The target is a DUF4258 domain-containing protein: MDPVILASARKHGIEDTDMLHAYRNPIRVFQADDLVMLIGADETGRLLEVGVVAGDGVEFIVHAMAARPRFLERP

The starting binder is a nanobody, numbered sequentially along its chain: DVQLVESGGGLVQPGGSLRLSCAASGFTSSLAAMGWFRQAPGKEREFIGAIIRRIGLTYYAVSEKGRFTISRDNSKNTLYLQMNSLRPEDTAVYYCAAIDAPYFNLVSLESYDYWGQGTLVTVSS

This is the structural model for those sequences.
Amino acid sequence: MDPVILASARKHGIEDTDMLHAYRNPIRVFQADDLVMLIGADETGRLLEVGVVAGDGVEFIVHAMAARPRFLERP
Amino acid sequence: DVQLVESGGGLVQPGGSLRLSCAASGFTSSLAAMGWFRQAPGKEREFIGAIIRRIGLTYYAVSEKGRFTISRDNSKNTLYLQMNSLRPEDTAVYYCAAIDAPYFNLVSLESYDYWGQGTLVTVSS
């Protein structure tokens, strides 16, 4: 249900509530290997990139930061 | 190829409930997301909600206000749409759709590569 937020996800200073808002409201999704990158708004409307991996029935947020331009300009 | 087959549509009274099913077959392991859309007479096809298959995350159109729930079976190849508190304006053809791509917008019709034939839901007394 709720994802587990790992220490690696906190290194860019995104608050847990903002990560979770973006996680629950993705507007774009990128998949590569085992990583699912969710692009979604935080509670103030800023776009975040939130990296998620799944393991053993649990979802982990392993990365979160302000969305980089390449994720906003997908050709 | 992937094939999607909806079932469970029918006539229901206002306030009633209905559960739609979508069975996916073929090379389904590459599917990134599955979702539900509907099209009422004279209207454009609209997004209801979807699930990102790898992580199980569900996302819903704001207009549904918690009346609809998406779930899936253990194989992850059958998608369900539970519809509660149905109203006459919910009358539409309901479509299952799937995305087979690494980059996508969940709510955009253009992101969905496969579509089912649709199942008619009629809400009327």

The site centers on the target's I27–Q31 strand, with hydrophobic V36, L38 and V52 and charged R28, D34 and R74 nearby. The nanobody meets it through its CDR2 and CDR3 loops. Nothing here is measured in a lab: structures and outcomes alike are computed.

Is the I55L, Y103T, F104L mutant an upgrade or a downgrade from the start? A large predicted downgrade. Originally, I55 rests on the target's hydrophobic patch, Y103 on target R28, F30 and R74, and F104 on target V29. The mutant cannot be placed reliably, so blaming the lost aromatic rings is only an inference.

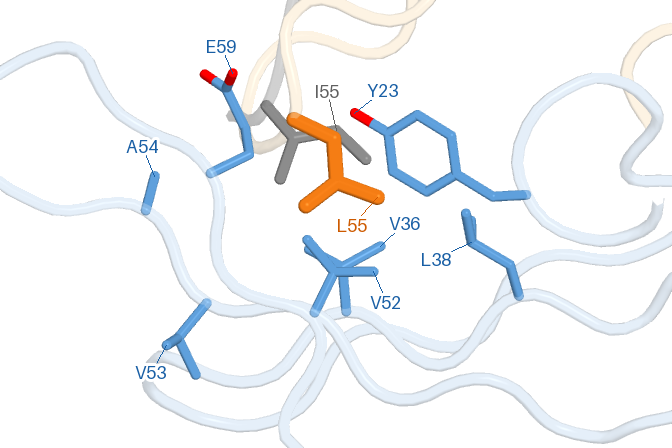
I55L laid onto the earlier pose near target V36, L38 and V52, with the old side chain gray, the new one orange and target residues blue. These views use one predicted model apiece and draw its polar contacts as dashes; the discussion ignores those that don't recur across predictions.

What do R54Y and L57V do to target engagement? Probably weaken it. In the start, R54 hydrogen-bonds to the target's D33 backbone, and L57 lies against target Y23 and P26. The modelled mutant is too uncertain to show what replaces these contacts.

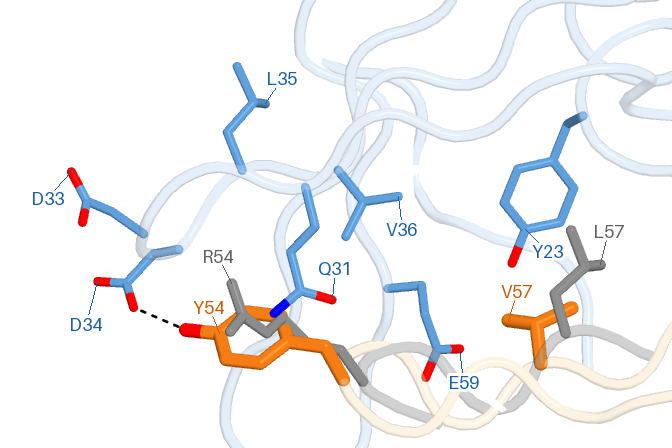
R54Y and L57V near target Y23, D33 and V36.

Quick check on R54Y, L57E and P102N: gain, loss, or wash? A predicted loss, again without a trustworthy pose. Removing arginine near the target's acidic D33 and D34 may hurt, as may putting a charge where leucine packed.

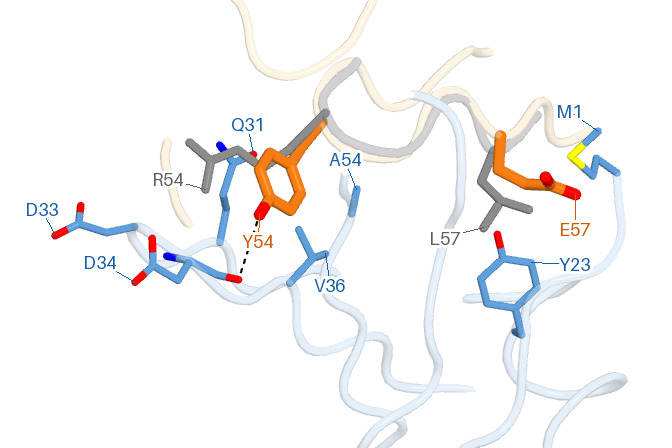
R54Y and L57E near target Y23, D33 and D34.

Up, down, or flat: predicted binding after Y103W and F104Y? Up, and this becomes the running best. W103 gives up the hydrogen bond to target R28 and sits against F30 and P75. Y104 keeps the backbone pairing with target V29 and adds packing and a hydrogen bond to Q31. Either edit could be responsible.

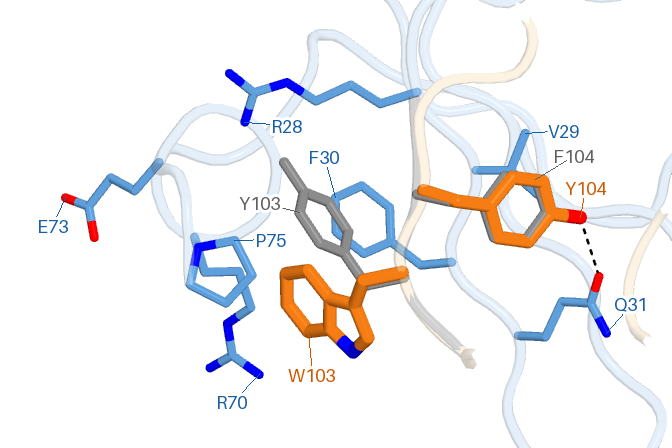
Y103W and F104Y beside target V29, F30, Q31 and P75.

Should Y59L with W103V count as a step up or down? A large step down, by prediction. L59 nearly loses touch with target N25 and P26, while V103 keeps target F30 but no longer reaches P75. The smaller side chains seem unable to cover what the rings did.

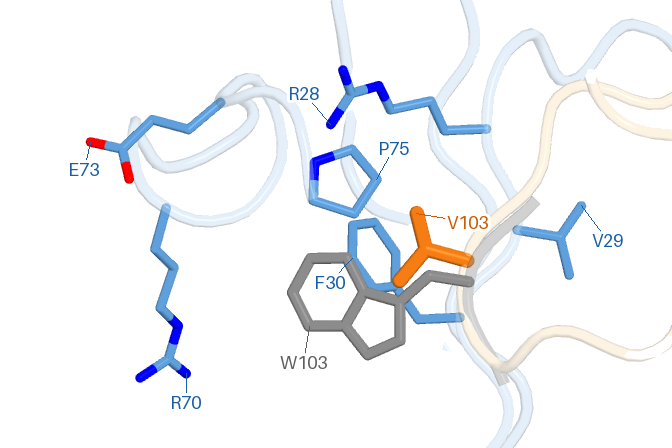
W103V beside target F30 and P75.

How should I55V and P102Y affect engagement? Probably very little, so neither is kept. V55 trades target L38 for V53 and A54. Y102 retains the backbone bond to target Q31 and adds contact with F30. Touching more residues need not improve a design.

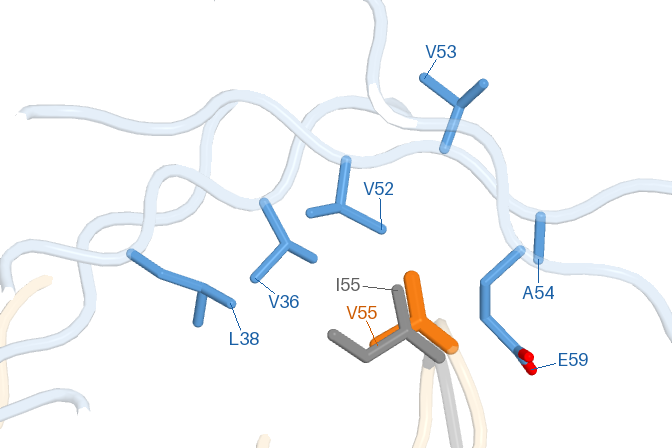
I55V among target V36, L38, V52 and A54.

Gain, loss, or wash for A32Y and P102N? A large predicted gain, and both carry forward. In CDR1, Y32 packs against target Q31, which alanine only grazed. N102 adds packing and another hydrogen bond to that residue's backbone, plausibly because asparagine offers donors that proline lacks. The binder's W103 also gains contact with target R28, V29 and F71.

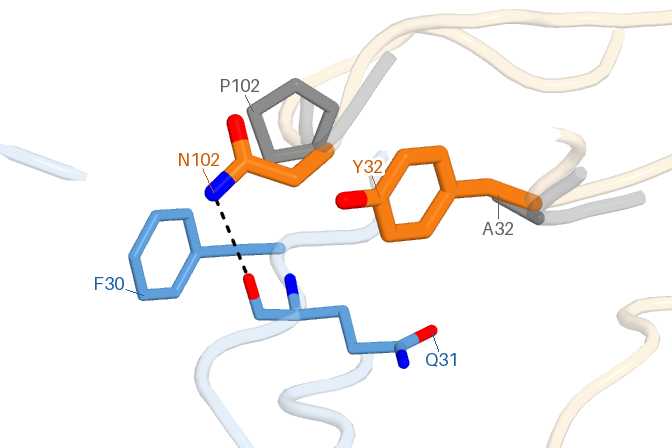
P102N and A32Y beside target F30 and Q31.

Does predicted binding rise, fall, or hold after R54K, N102P and Y104F? It falls sharply. K54 preserves the salt bridge to target D34, and F104 still holds target V29. P102, however, loses asparagine's extra grip on target Q31, and binder L106 loses its backbone bond to target I27. That makes proline the leading suspect.

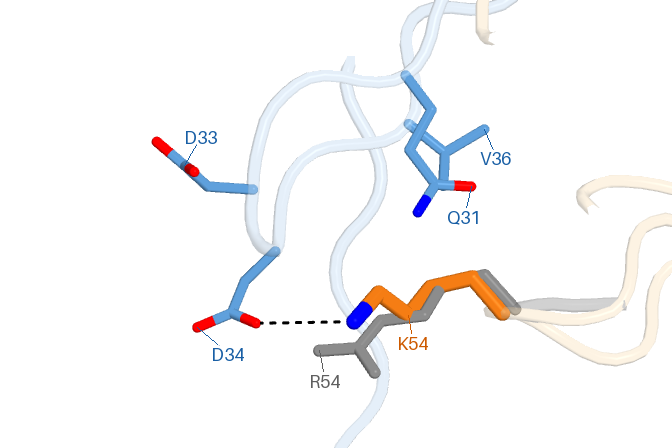
R54K near target Q31, D34 and V36.

Do I55V, L57I and N105Y upgrade or downgrade the running best? They are predicted to downgrade it badly. Y105 gains packing and a hydrogen bond at target R28, and I57 adds target E59. But V55 leaves target L38, and binder L106 loses its bond to I27, so perhaps the bulky tyrosine disturbs the neighboring backbone.

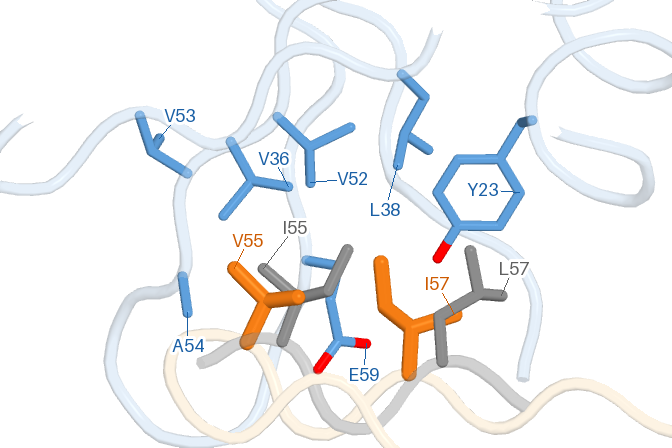
I55V and L57I near target Y23, L38 and E59.

What follows for engagement from R53L, R54K and W103Y? Probably stronger engagement, and all three are kept. Y103 retains most of tryptophan's packing and hydrogen-bonds to the target backbone at F71 and E73, a job suited to its hydroxyl. K54 maintains the salt bridge to target D34. Binder position 53 makes no steady contact either way, though an indirect effect is possible.

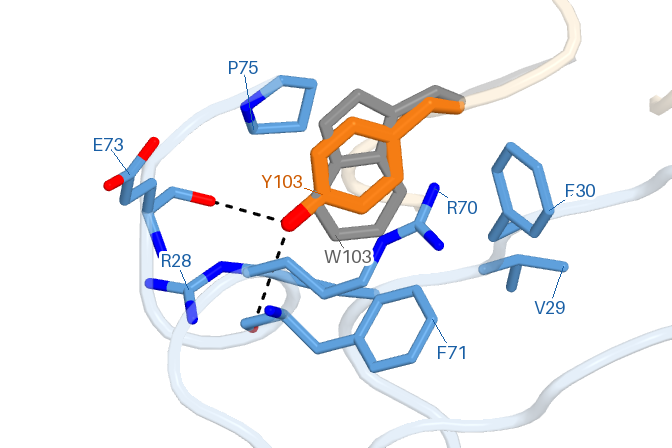
W103Y among target F30, F71, E73 and P75.

Y32N, N102P and Y104F: gain, loss, or wash? A heavy predicted loss. N32 gains a hydrogen bond to target Q31, but P102 and F104 surrender their side-chain contacts with it. The binder's K54 also loses its salt bridge. The new bond apparently cannot cover these costs.

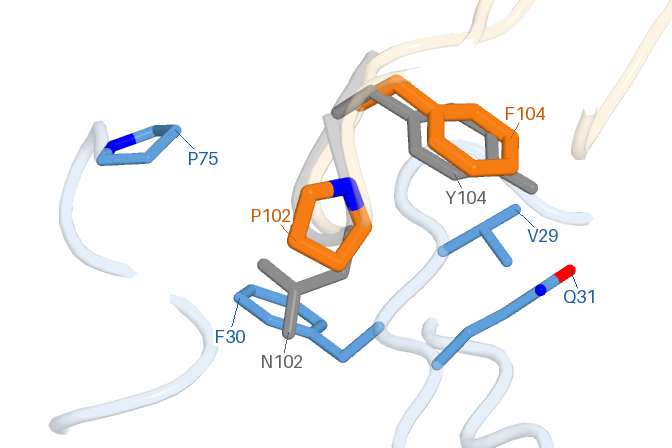
Y104F and N102P along target V29, F30 and Q31.

Up, down, or flat with Y32L, I55L and L57F? Predicted binding is far down. L32 still touches target Q31, although binder N102 stops packing there. L55 swaps target L38 for E59, and F57 adds target R24. These modest shifts do not readily explain so large a drop.

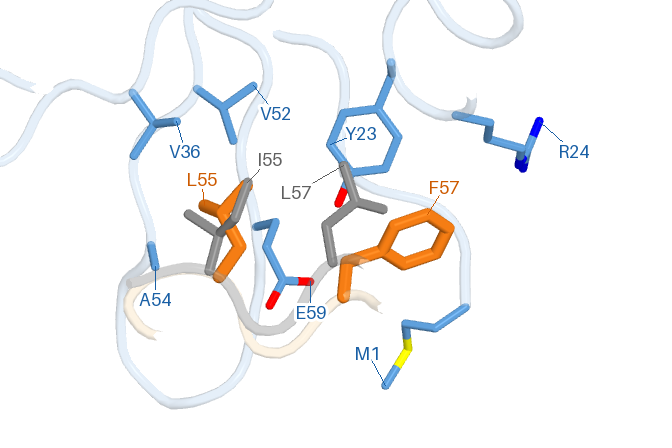
I55L and L57F near target Y23, R24, V36 and E59.

Where does the I52L, Y59S, N105Y mutant stand against the running best? Far below it, as computed. L52 keeps target V29, but the short S59 loses target N25. Y105 again hydrogen-bonds to target R28, while neighboring Y103 loses target V29 and its bond to F71. Crowding within CDR3 is again a possibility.

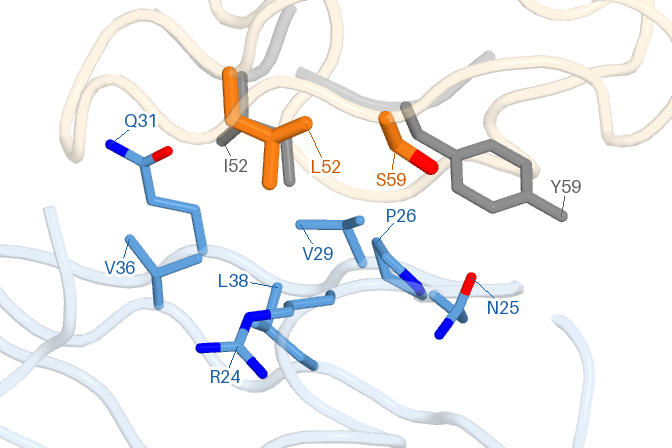
I52L and Y59S near target N25, P26 and V29.

What should we expect for engagement from L57Y, Y103D and L106F? Probably much weaker engagement. The pose shifts, with Y57 leaving target Y23 for V36 and E59, while F106 stays on target V29. D103 forms a salt bridge with target R28 but forfeits the ring's broad packing, which looks like a poor trade.

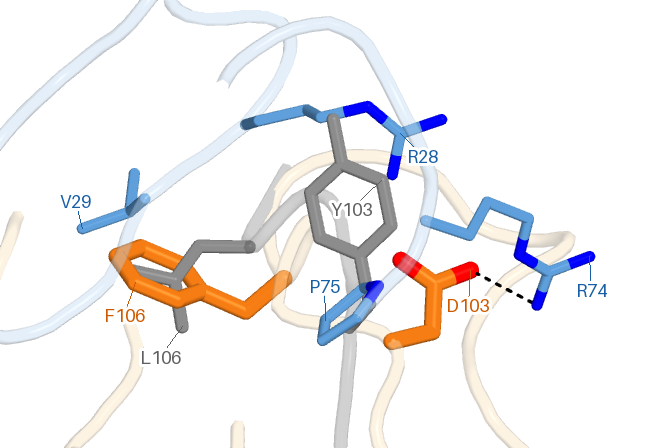
Y103D and L106F near target R28 and V29, with the old binder laid onto the new pose.

Are Y32N, N102R and S108E a gain, a loss, or a wash? A predicted loss. N32 hydrogen-bonds to target Q31, and E108 finds a salt bridge with target R74. Yet R102 keeps only the backbone pairing with Q31, suggesting that the compact asparagine fits better.

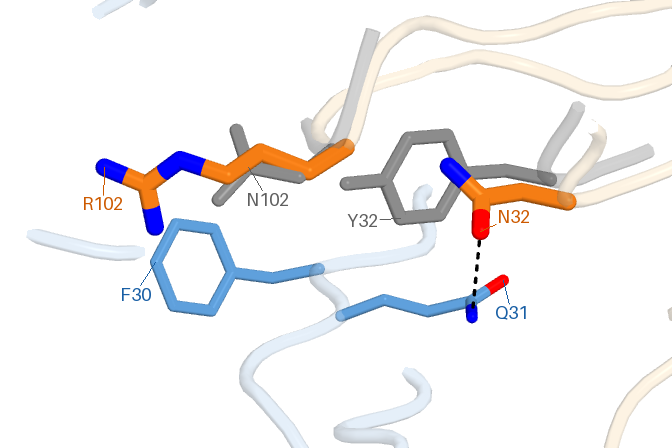
N102R and Y32N beside target F30 and Q31.

Which way does predicted binding move after A101R, Y104F and V107N? Up, giving a new running best. Neither R101 nor N107 steadily touches the target, and F104 keeps target V29 while losing Q31. Elsewhere, binder K54, I55 and L57 pick up target Q31, A54 and E59, respectively. The edited residues' contacts do not explain the gain, but the hydroxyl at 104 appears dispensable here.

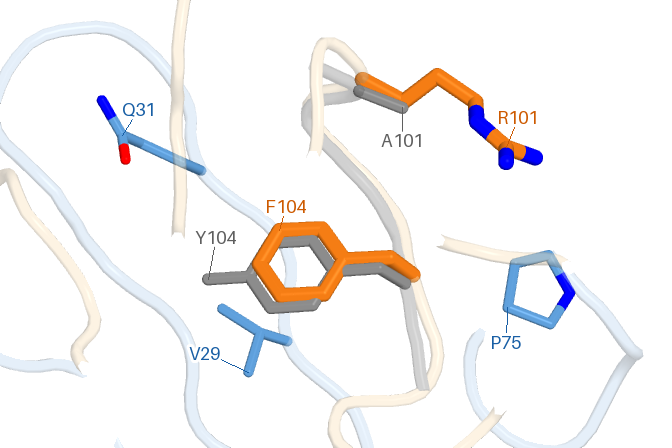
Y104F and A101R with target V29, Q31 and P75.

Upgrade or downgrade: Y59F, Y103N and N105S? A steep predicted downgrade. Lacking a hydroxyl, F59 loses the bond to the target's Y23 backbone. N103 bonds to target R28 but no longer to R70 and E73, and S105 switches its bond from target R28 to I27. The tyrosines' combination of reach and a polar tip may be what is missed.

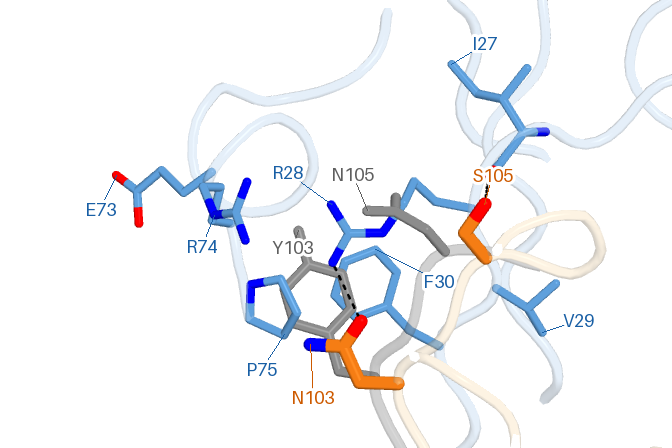
Y103N and N105S near target I27, R28, F30 and E73.

How does engagement respond to F104D, N105E and E110R? It probably weakens greatly. The pose shifts, and D104 abandons target V29 to pair with Q31. E105 gains a salt bridge to target R28, while R110 loses the one to target R74. Aspartate is likely a poor partner for the valine that phenylalanine covered.

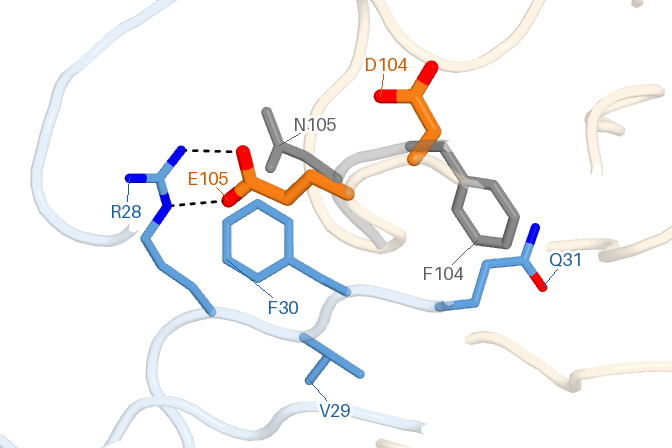
N105E and F104D along target R28 to Q31, with the old binder laid onto the new pose.

Quick check on K54N and L106M: gain, loss, or wash? A predicted loss. N54 replaces the salt bridge to target D34 with a hydrogen bond to its backbone. M106 touches target V29 but loses the backbone pairing with I27. Either exchange could account for the result.

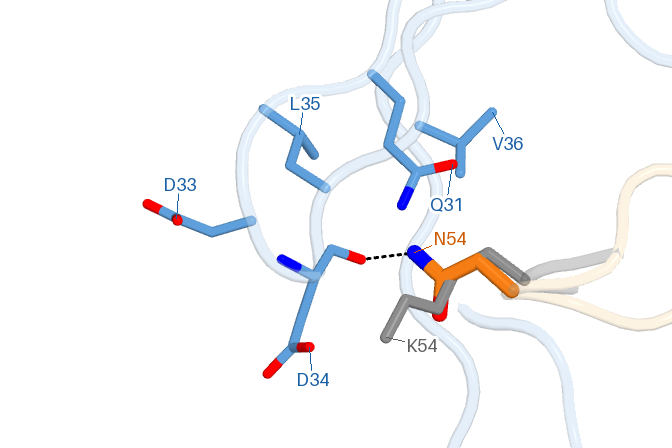
K54N near target Q31, D34 and V36.

The best design overall carries A32Y, R53L, R54K, A101R, P102N and V107N, and is predicted to bind far better than the start: DVQLVESGGGLVQPGGSLRLSCAASGFTSSLYAMGWFRQAPGKEREFIGAIILKIGLTYYAVSEKGRFTISRDNSKNTLYLQMNSLRPEDTAVYYCAAIDRNYFNLNSLESYDYWGQGTLVTVSS

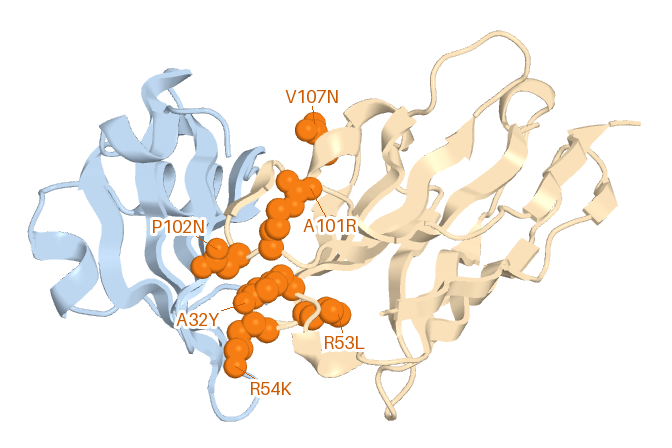
The final complex, with the target pale blue, the binder pale orange and side chains that differ from the start as orange spheres.

So what does this target want? The predictions favor a CDR3 that pairs with its strand, binder positions 102, 104 and 106 bonding backbone to backbone with target Q31, V29 and I27. They favor asparagine at 102 together with tyrosine at 32 around target Q31, and phenylalanine or tyrosine at 104 over V29. Binder position 103 does best with a large aromatic, such as a tyrosine that covers target F30 and P75 while reaching the backbone near E73.

In CDR2, the favored pattern is a positive charge at 54 facing target D34, isoleucines at 52 and 55 on the hydrophobic surface, and L57 and Y59 near target Y23. Mutants with small or acidic residues at 103 or 104, tyrosine at 105, or a return to proline at 102 are predicted to fare poorly, even when they add a salt bridge or hydrogen bond. Because the edits come in groups, each single-position preference remains an inference.